# Mutating a nanobody against a TubC N-terminal docking domain-containing protein

The target is a TubC N-terminal docking domain-containing protein from unclassified Autographiviridae.

Target sequence: MITQKDLFARVQALGLTIRKTEGGDYRIAYPFPPGGPLPMRHALKIKERIEAMAAYTDDRDDAYGTAIHMSKPAAVAAAHKALLAAG

Starting nanobody, numbered sequentially along the chain: EVQLVESGGGVVQPGGSLRLSCVASRITFSIFNVAWYRQTPGNQRDWLATIYSDGYTYYADSVKGRFTVSRDNAKNTVYLQMNSLRPEDTALYYCRDGRGRYWGQGTLVTVSS

Co-folded model of the target and the binder:
């Protein structure tokens, strides 16, 4: 079982964000800002789309497996398309 | 929000098999994962397996090789096939969406002779 420190480092290396919620879940999400030029007036809609794609789990192995899945090129391309539709 | 309803629990003998179902509403399978958990009284819920929208699966070591998760997107259903059941598999089984907000009522699996 990986440690929390190792989990965080691995998820961040995949280009994703991770935090532990007060409820004990790990939240894994695409970063904000997502990269590239986006008008500030779209920031709230971009944040809503990032949250809609966020994953929550209380298990470290599940969190890492989820991050690997979210970092796959097809998943990243789909996420980027969804964020562009917001902008 | 997601609505998840588990079913298919029951009583089986050790070595037996059981198939659980998790019917999902308001989920688009293209962007969400579904996970199976189980819980015994007085203990934390244990994660067992996750299936992603593209069909990729990931298992806890404790059930790898014995449990299989699958999905039927046309029916908005995720299945947990449990084989080679043991008394320690006795628990309430829950499915959970990838947003982590819902714990349904669960479905009870009892493995005893």
């Amino acid at each position: 079982m990986i440690t929390q420190k190792d989990l965080f480092a691995r998820v961040q290396a995949l280009g994703l964000t991770i935090r532990k919620t007060e409820g004990g879940d790990y939240r894994i999400a695409y970063p904000f800002p997502p990269g590239g030029p986006l008008p500030m007036r779209h920031a709230l809609k971009i944040k809503e789309r990032i949250e809609a794609m966020a994953a929550y789990t209380d298990d470290r192995d599940d969190a890492y497996g989820t991050a690997i899945h979210m970092s796959k090129p097809a998943a990243v391309a789909a996420a980027h398309k969804a964020l562009l539709a917001a902008g | 929000e997601v609505q998840l309803v588990e079913s298919g629990g029951g009583v089986v003998q050790p070595g037996g098999s059981l198939r659980l179902s998790c019917v999902a509403s308001r989920i688009t399978f293209s962007i969400f994962n579904v996970a199976w958990y189980r819980q015994t009284p007085g203990n934390q819920r244990d994660w067992l397996a996750t299936i992603y929208s593209d069909g990729y699966t990931y298992y806890a070591d404790s059930v790898k090789g014995r449990f299989t998760v699958s999905r039927d997107n046309a029916k908005n259903t995720v299945y947990l096939q449990m084989n080679s059941l043991r008394p320690e598999d006795t628990a309430l089984y829950y499915c959970r969406d990838g947003r982590g907000r819902y714990w349904g009522q669960g479905t009870l699996v009892t493995v005893s002779s």

Every structure and binding outcome here is a computed prediction, and none comes from measurement.

## 1. Y56N + R96I

In the starting design, binder Y56 in CDR2 rests against target H69, and R96 in CDR3 forms a salt bridge with target D25. With Y56N + R96I, the mutant scores far below the start, which remains the running best.

The model cannot place this mutant reliably on the target. Isoleucine has no charge to offer target D25, a plausible cost, but the pair does not separate the effects of its mutations.

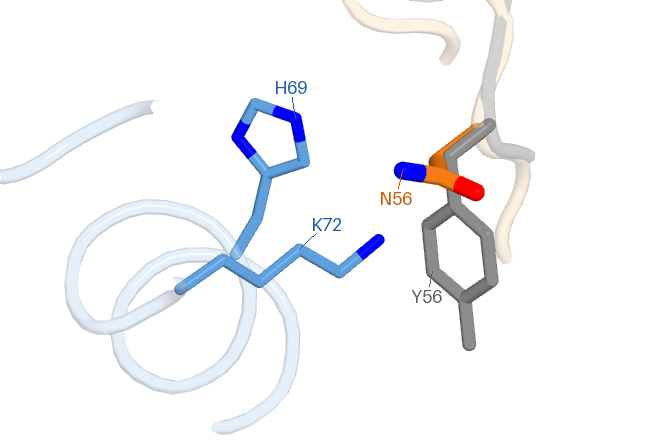
Y56N is laid onto the starting pose near target H69 and K72, with the old side chain gray, the new one orange and target residues blue. The close-ups each come from a single predicted structure, whose polar contacts are dashed; the discussion ignores those that don't recur across predictions.

## 2. T50F + R99H

This mutant changes binder T50 in CDR2, which hydrogen-bonds to target D62, and R99 in CDR3, which grazes target A52, A54 and Y56. Predicted affinity decreases sharply.

No dependable complex emerges. Phenylalanine lacks threonine's hydroxyl and puts a large nonpolar ring beside a carboxylate, which may be unfavorable, although R99H could also contribute.

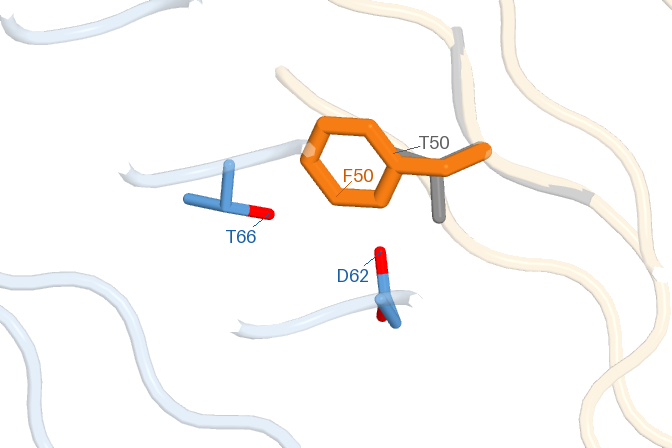
T50F is overlaid on the starting pose beside target D62 and T66.

## 3. T50H

T50H alone replaces the binder hydroxyl that bonds to target D62 with an imidazole ring. By the model, the mutant is less likely to bind than the start.

Its position on the target is uncertain. Histidine can donate a hydrogen bond too, so the result suggests that size and geometry matter here as well as polarity.

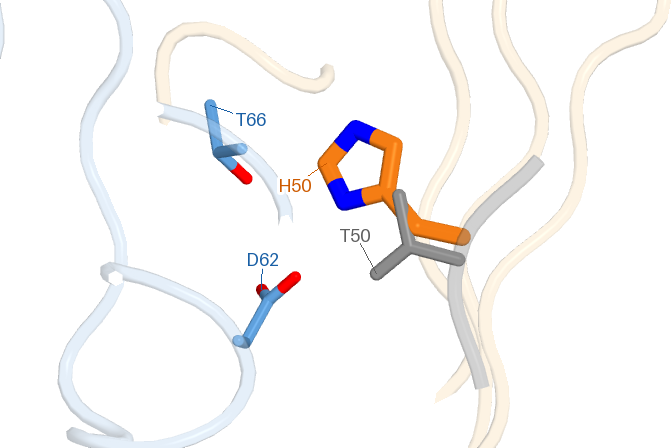
T50H is shown with target D62 and T66.

## 4. D54Y + R96K

Binder D54 in CDR2 lies against target H69 and hydrogen-bonds to it, while R96 pairs with target D25. D54Y + R96K is far inferior to the start by the score.

The new contacts cannot be read with confidence. Tyrosine removes a compact acceptor for the histidine, and lysine keeps arginine's charge with less reach. Either change could be responsible.

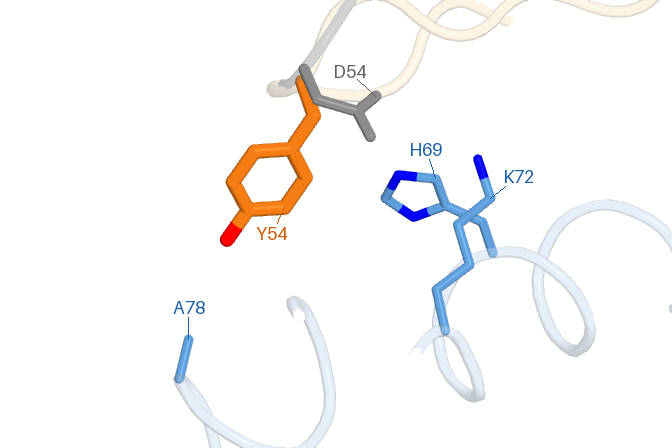
D54Y is superimposed on the starting pose near target H69, K72 and A78.

## 5. D54F + G100P

Here the binder's D54, partner of target H69, becomes phenylalanine, and G100, a CDR3 residue without a lasting target contact, becomes proline. The pair is predicted to diminish binding greatly.

The model settles on no trustworthy arrangement. Phenylalanine cannot keep the hydrogen bond to target H69, and proline may forbid a loop shape that glycine allows.

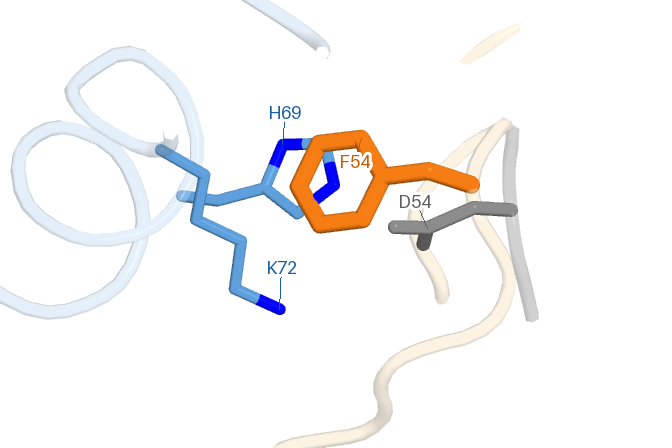
D54F is placed on the starting pose beside target H69 and K72.

## 6. N33D + G98A

Binder N33 in CDR1 only brushes target A55 and T66. G98 in CDR3 bonds backbone to backbone with target Y56, a strand residue. N33D + G98A scores below the start.

Without a reliable complex, contacts cannot explain the result. One possibility is that an added negative charge suits this aspartate-rich site poorly.

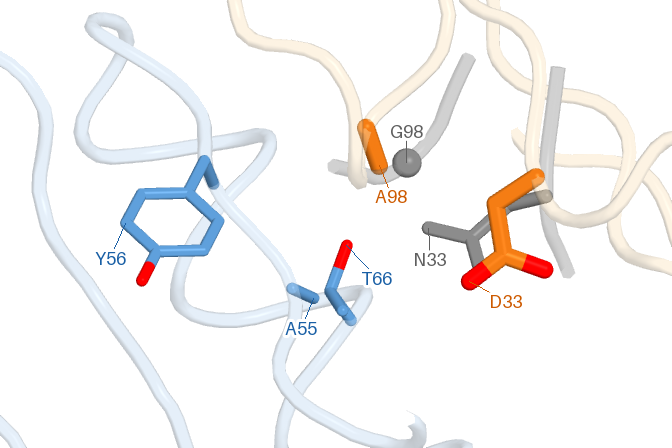
G98A and N33D appear with target A55, Y56 and T66.

## 7. G98Y

G98Y adds a large aromatic side chain where the binder's main chain bonds to target Y56. Predicted affinity decreases, and the starting design is still the running best.

The mutant's placement is doubtful. A broad, rigid ring may fit poorly between the target's strand and helix, though this need not apply to other shapes.

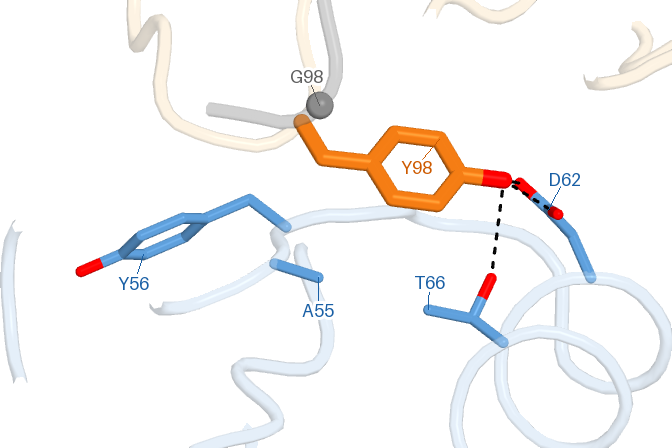
G98Y is drawn among target A55, Y56, D62 and T66.

## 8. Y52W + G98Q

Binder Y52 in CDR2 sits against target T66 and H69 and hydrogen-bonds to the side chain and backbone of T66. G98 supplies the backbone bond to target Y56. Y52W + G98Q scores above the start and becomes the running best.

W52 gives up the tyrosine's hydrogen bonds but covers target M70 as well as T66 and H69. Q98 keeps the backbone bond and adds hydrogen bonds to target D62 and T66, and binder Y58 gains bonds to those same residues. The larger ring probably covers the helix better while the flexible amide satisfies polar groups nearby, but neither mutation can be credited alone.

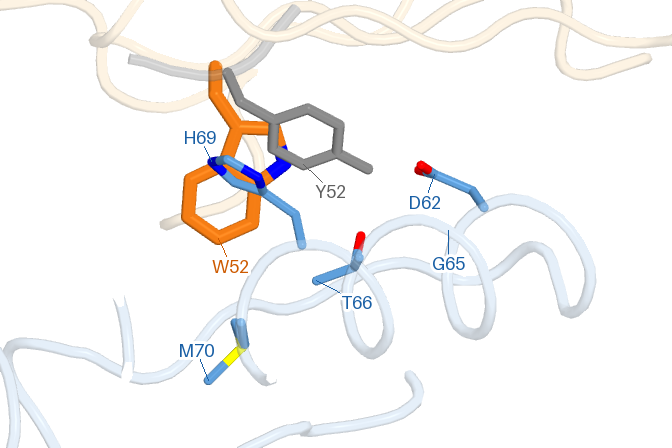
Y52W is shown against target D62, G65, T66, H69 and M70.

## 9. R96K

On the running best, which now carries W52 and Q98, R96K replaces the arginine that pairs with target D25. The mutant is inferior by the score.

K96 hydrogen-bonds to the backbone of target Y56, and its salt bridge is gone. Positive charge alone seems insufficient: arginine's length and broad guanidinium group probably let it reach the aspartate.

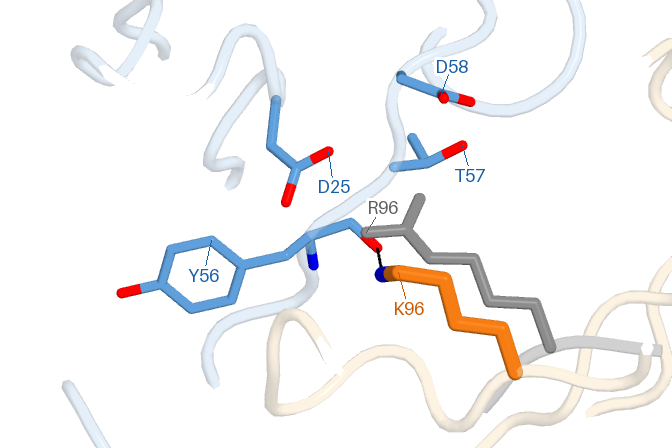
R96K appears with target D25, Y56, T57 and D58.

## 10. A35P + Y58D

Binder A35 in CDR1 makes slight contact with target D62. Y58 in CDR2 leans on target D62 and G65 and hydrogen-bonds to D62 and T66. With A35P + Y58D, the design is much less likely to bind, by the model.

P35 remains marginal, and the new aspartate holds no consistent contact. Some contacts form elsewhere, but binder W52 loses target M70 and binder Y56 no longer lies against target H69. Loss of the ring, repulsion from target D62 and backbone strain from proline are all plausible causes.

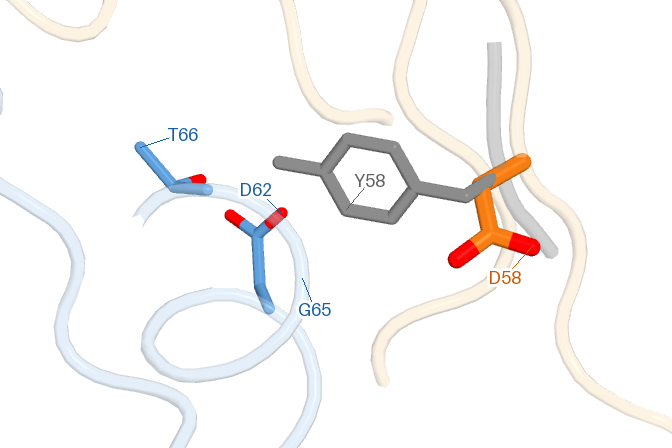
Y58D is drawn beside target D62, G65 and T66.

## 11. V34I

V34I slightly enlarges a binder CDR1 residue that has no persistent contact with the target. Predicted affinity is essentially unchanged, and the running best keeps valine.

I34 also stays clear of the target, consistent with a conservative change outside the interface.

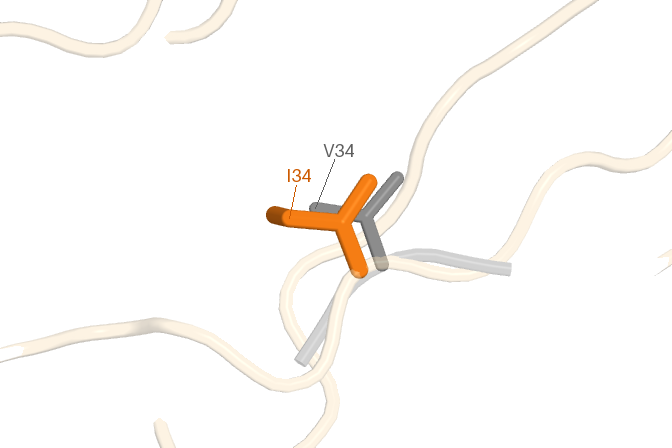
V34I is shown with no target residue near enough to draw.

## 12. Y58V + R101K

This pair alters binder Y58, which engages target D62, G65 and T66, and R101 in CDR3, which forms a salt bridge with target D25 in the running best. The mutations are predicted to diminish binding.

Neither V58 nor K101 stays in touch with the target. Both are shorter than the residues they replace and probably fall short of their partners, though their shares of the loss are unknown.

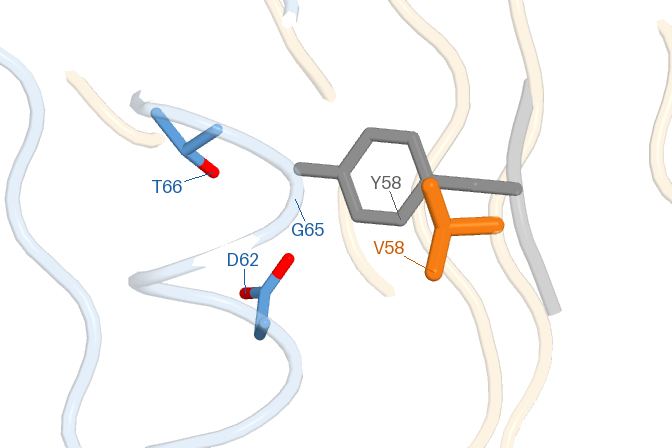
Y58V appears near target D62, G65 and T66.

## 13. A35P + D54Q

Binder A35, at the fringe of target D62, becomes proline, and D54, hydrogen-bonded to target H69, becomes glutamine. This mutant scores far below the running best.

The model gives no reliable placement. Both mutants containing A35P fare badly, which hints at a backbone problem, but each also changes an interface residue.

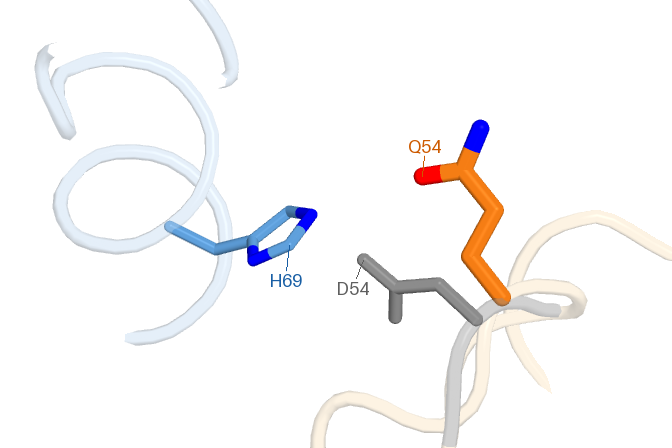
D54Q is shown next to target H69.

## 14. A35V + Y58S

A35V enlarges the binder alanine that skims target D62, while Y58S removes the side chain that meets target D62, G65 and T66. Predicted affinity decreases steeply.

V35 and S58 each make only glancing contact with target D62, although Q98 gains contact with target A55. Serine retains a hydroxyl but presumably cannot replace the ring's reach and surface. Crowding by valine may add to the cost.

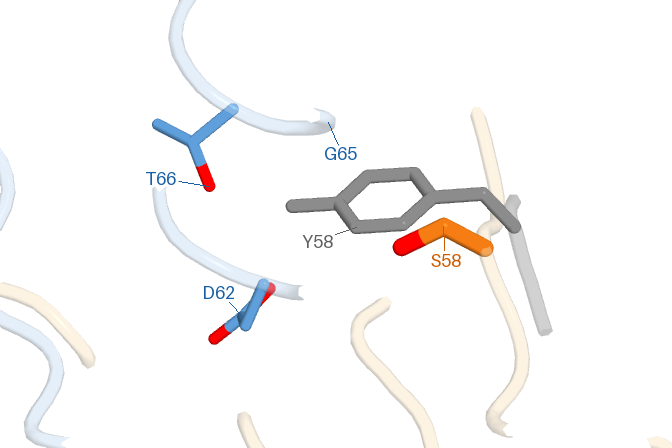
Y58S is drawn with target D62, G65 and T66.

## 15. W52Y + Q98K

Binder W52, which covers target T66, H69 and M70, returns to tyrosine. Q98, which bonds to target Y56, D62 and T66, becomes lysine. By the score, the result is inferior to the running best.

Y52 hydrogen-bonds to target T66 but misses M70. K98 keeps the bonds to target Y56 and T66 and forms a salt bridge with D62, while binder Y58 loses hydrogen bonds to target D62 and T66. The new salt bridge apparently does not make up for the losses around it.

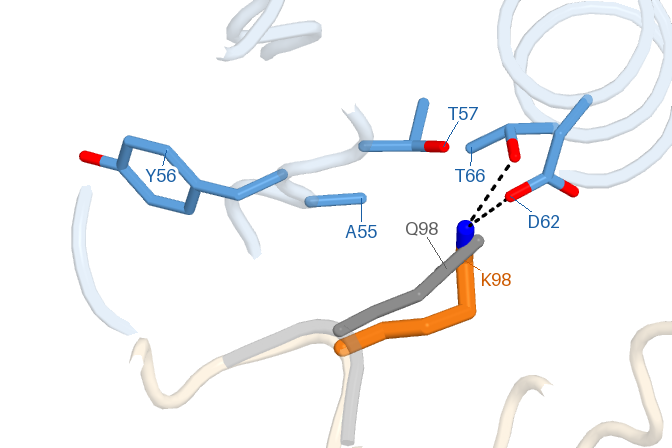
Q98K appears among target A55, Y56, T57, D62 and T66.

## 16. Y56N

In the running best, binder Y56 lies against target H69 and K72 and hydrogen-bonds to K72. Y56N alone is predicted to boost binding, so it joins Y52W + G98Q in the new running best.

N56 keeps only the contact with target H69. Binder F32 now meets target M53 and A55, W52 trades target M70 for G65, and Y58 loses contacts with target D62. The local contacts do not explain the gain, though a smaller residue may let the binder settle differently. The result points toward R96I as the liability in mutant 1, with the caution that the backgrounds differ.

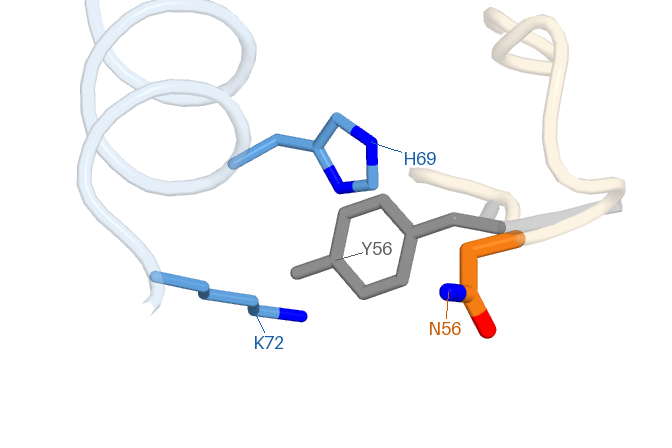
Y56N is shown beside target H69 and K72.

## 17. T50H

With W52, N56 and Q98 in place, T50H again replaces the binder threonine bonded to target D62. The model rates this mutant far less likely to bind than the running best.

H50 still hydrogen-bonds to target D62, but binder F32 leaves target M53 and A55, and framework Y37 loses its hydrogen bond to target D58. The bulkier residue probably keeps its own bond by displacing other parts of the interface, in line with the poor results for rings here in mutants 2 and 3.

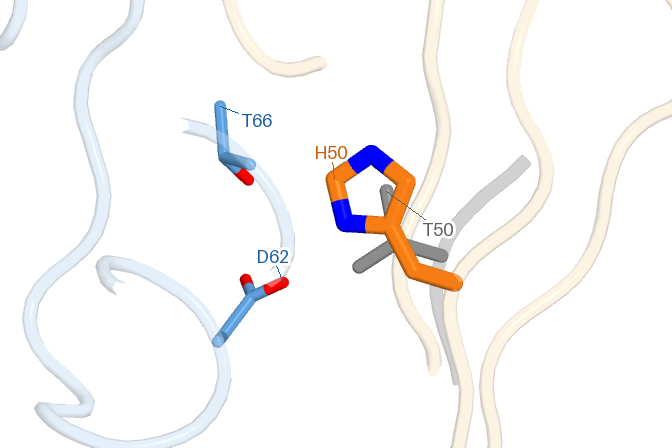
T50H is drawn near target D62 and T66.

## 18. N33L + Y58H

In the running best, binder N33 lightly touches target A55, and Y58 rests on target G65. With N33L + Y58H, predicted affinity increases, and both mutations are carried forward.

L33 only grazes target A55 and T66. H58 lies against target D62 and G65 and hydrogen-bonds to the side chain and backbone of D62. Binder W47 gains a bond to target D62, W52 shifts from target G65 back to M70, and R99 meets target M53 as F32 withdraws. Histidine may provide a compact ring with a well-placed donor, but its effect is not separated from that of leucine.

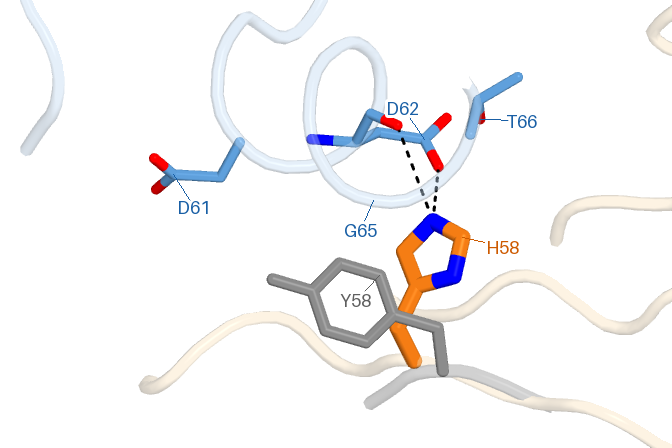
Y58H appears with target D61, D62, G65 and T66.

## The final design

The overall best is mutant 18, which carries N33L + Y52W + Y56N + Y58H + G98Q. It scores far above the start, and its interface is predicted with confidence.

Final sequence: EVQLVESGGGVVQPGGSLRLSCVASRITFSIFLVAWYRQTPGNQRDWLATIWSDGNTHYADSVKGRFTVSRDNAKNTVYLQMNSLRPEDTALYYCRDQRGRYWGQGTLVTVSS

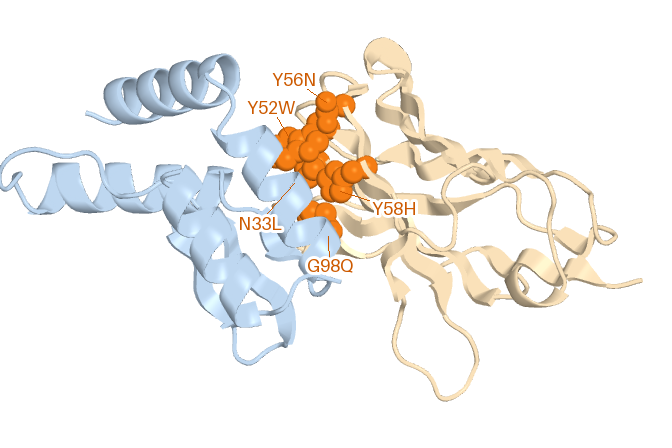
The whole final complex has the target in pale blue and the binder in pale orange, with side chains that differ from the start as orange spheres.

## What the target wants from a binder

The predictions favor hydrogen-bond donors around target D62, supplied by the binder's framework W47 together with T50, H58 and Q98. Position 50 does best with the small threonine, and position 58 with a ring that can donate a hydrogen bond. Further along the target helix, a broad aromatic at binder position 52 covers target T66, H69 and M70, while the compact, polar D54 and N56 meet target H69.

In CDR3, the favored designs keep the backbone bond from position 98 to target Y56 and an arginine at 96 for target D25. Binder R99 and R101 add contact with target M53 and Y56, respectively.

Single mutations argue against histidine at binder position 50, lysine at 96 and tyrosine at 98. Paired mutations suggest, less firmly, avoiding phenylalanine at 50, short side chains at 58, replacement of D54, aspartate at 33 and proline at 35 or 100.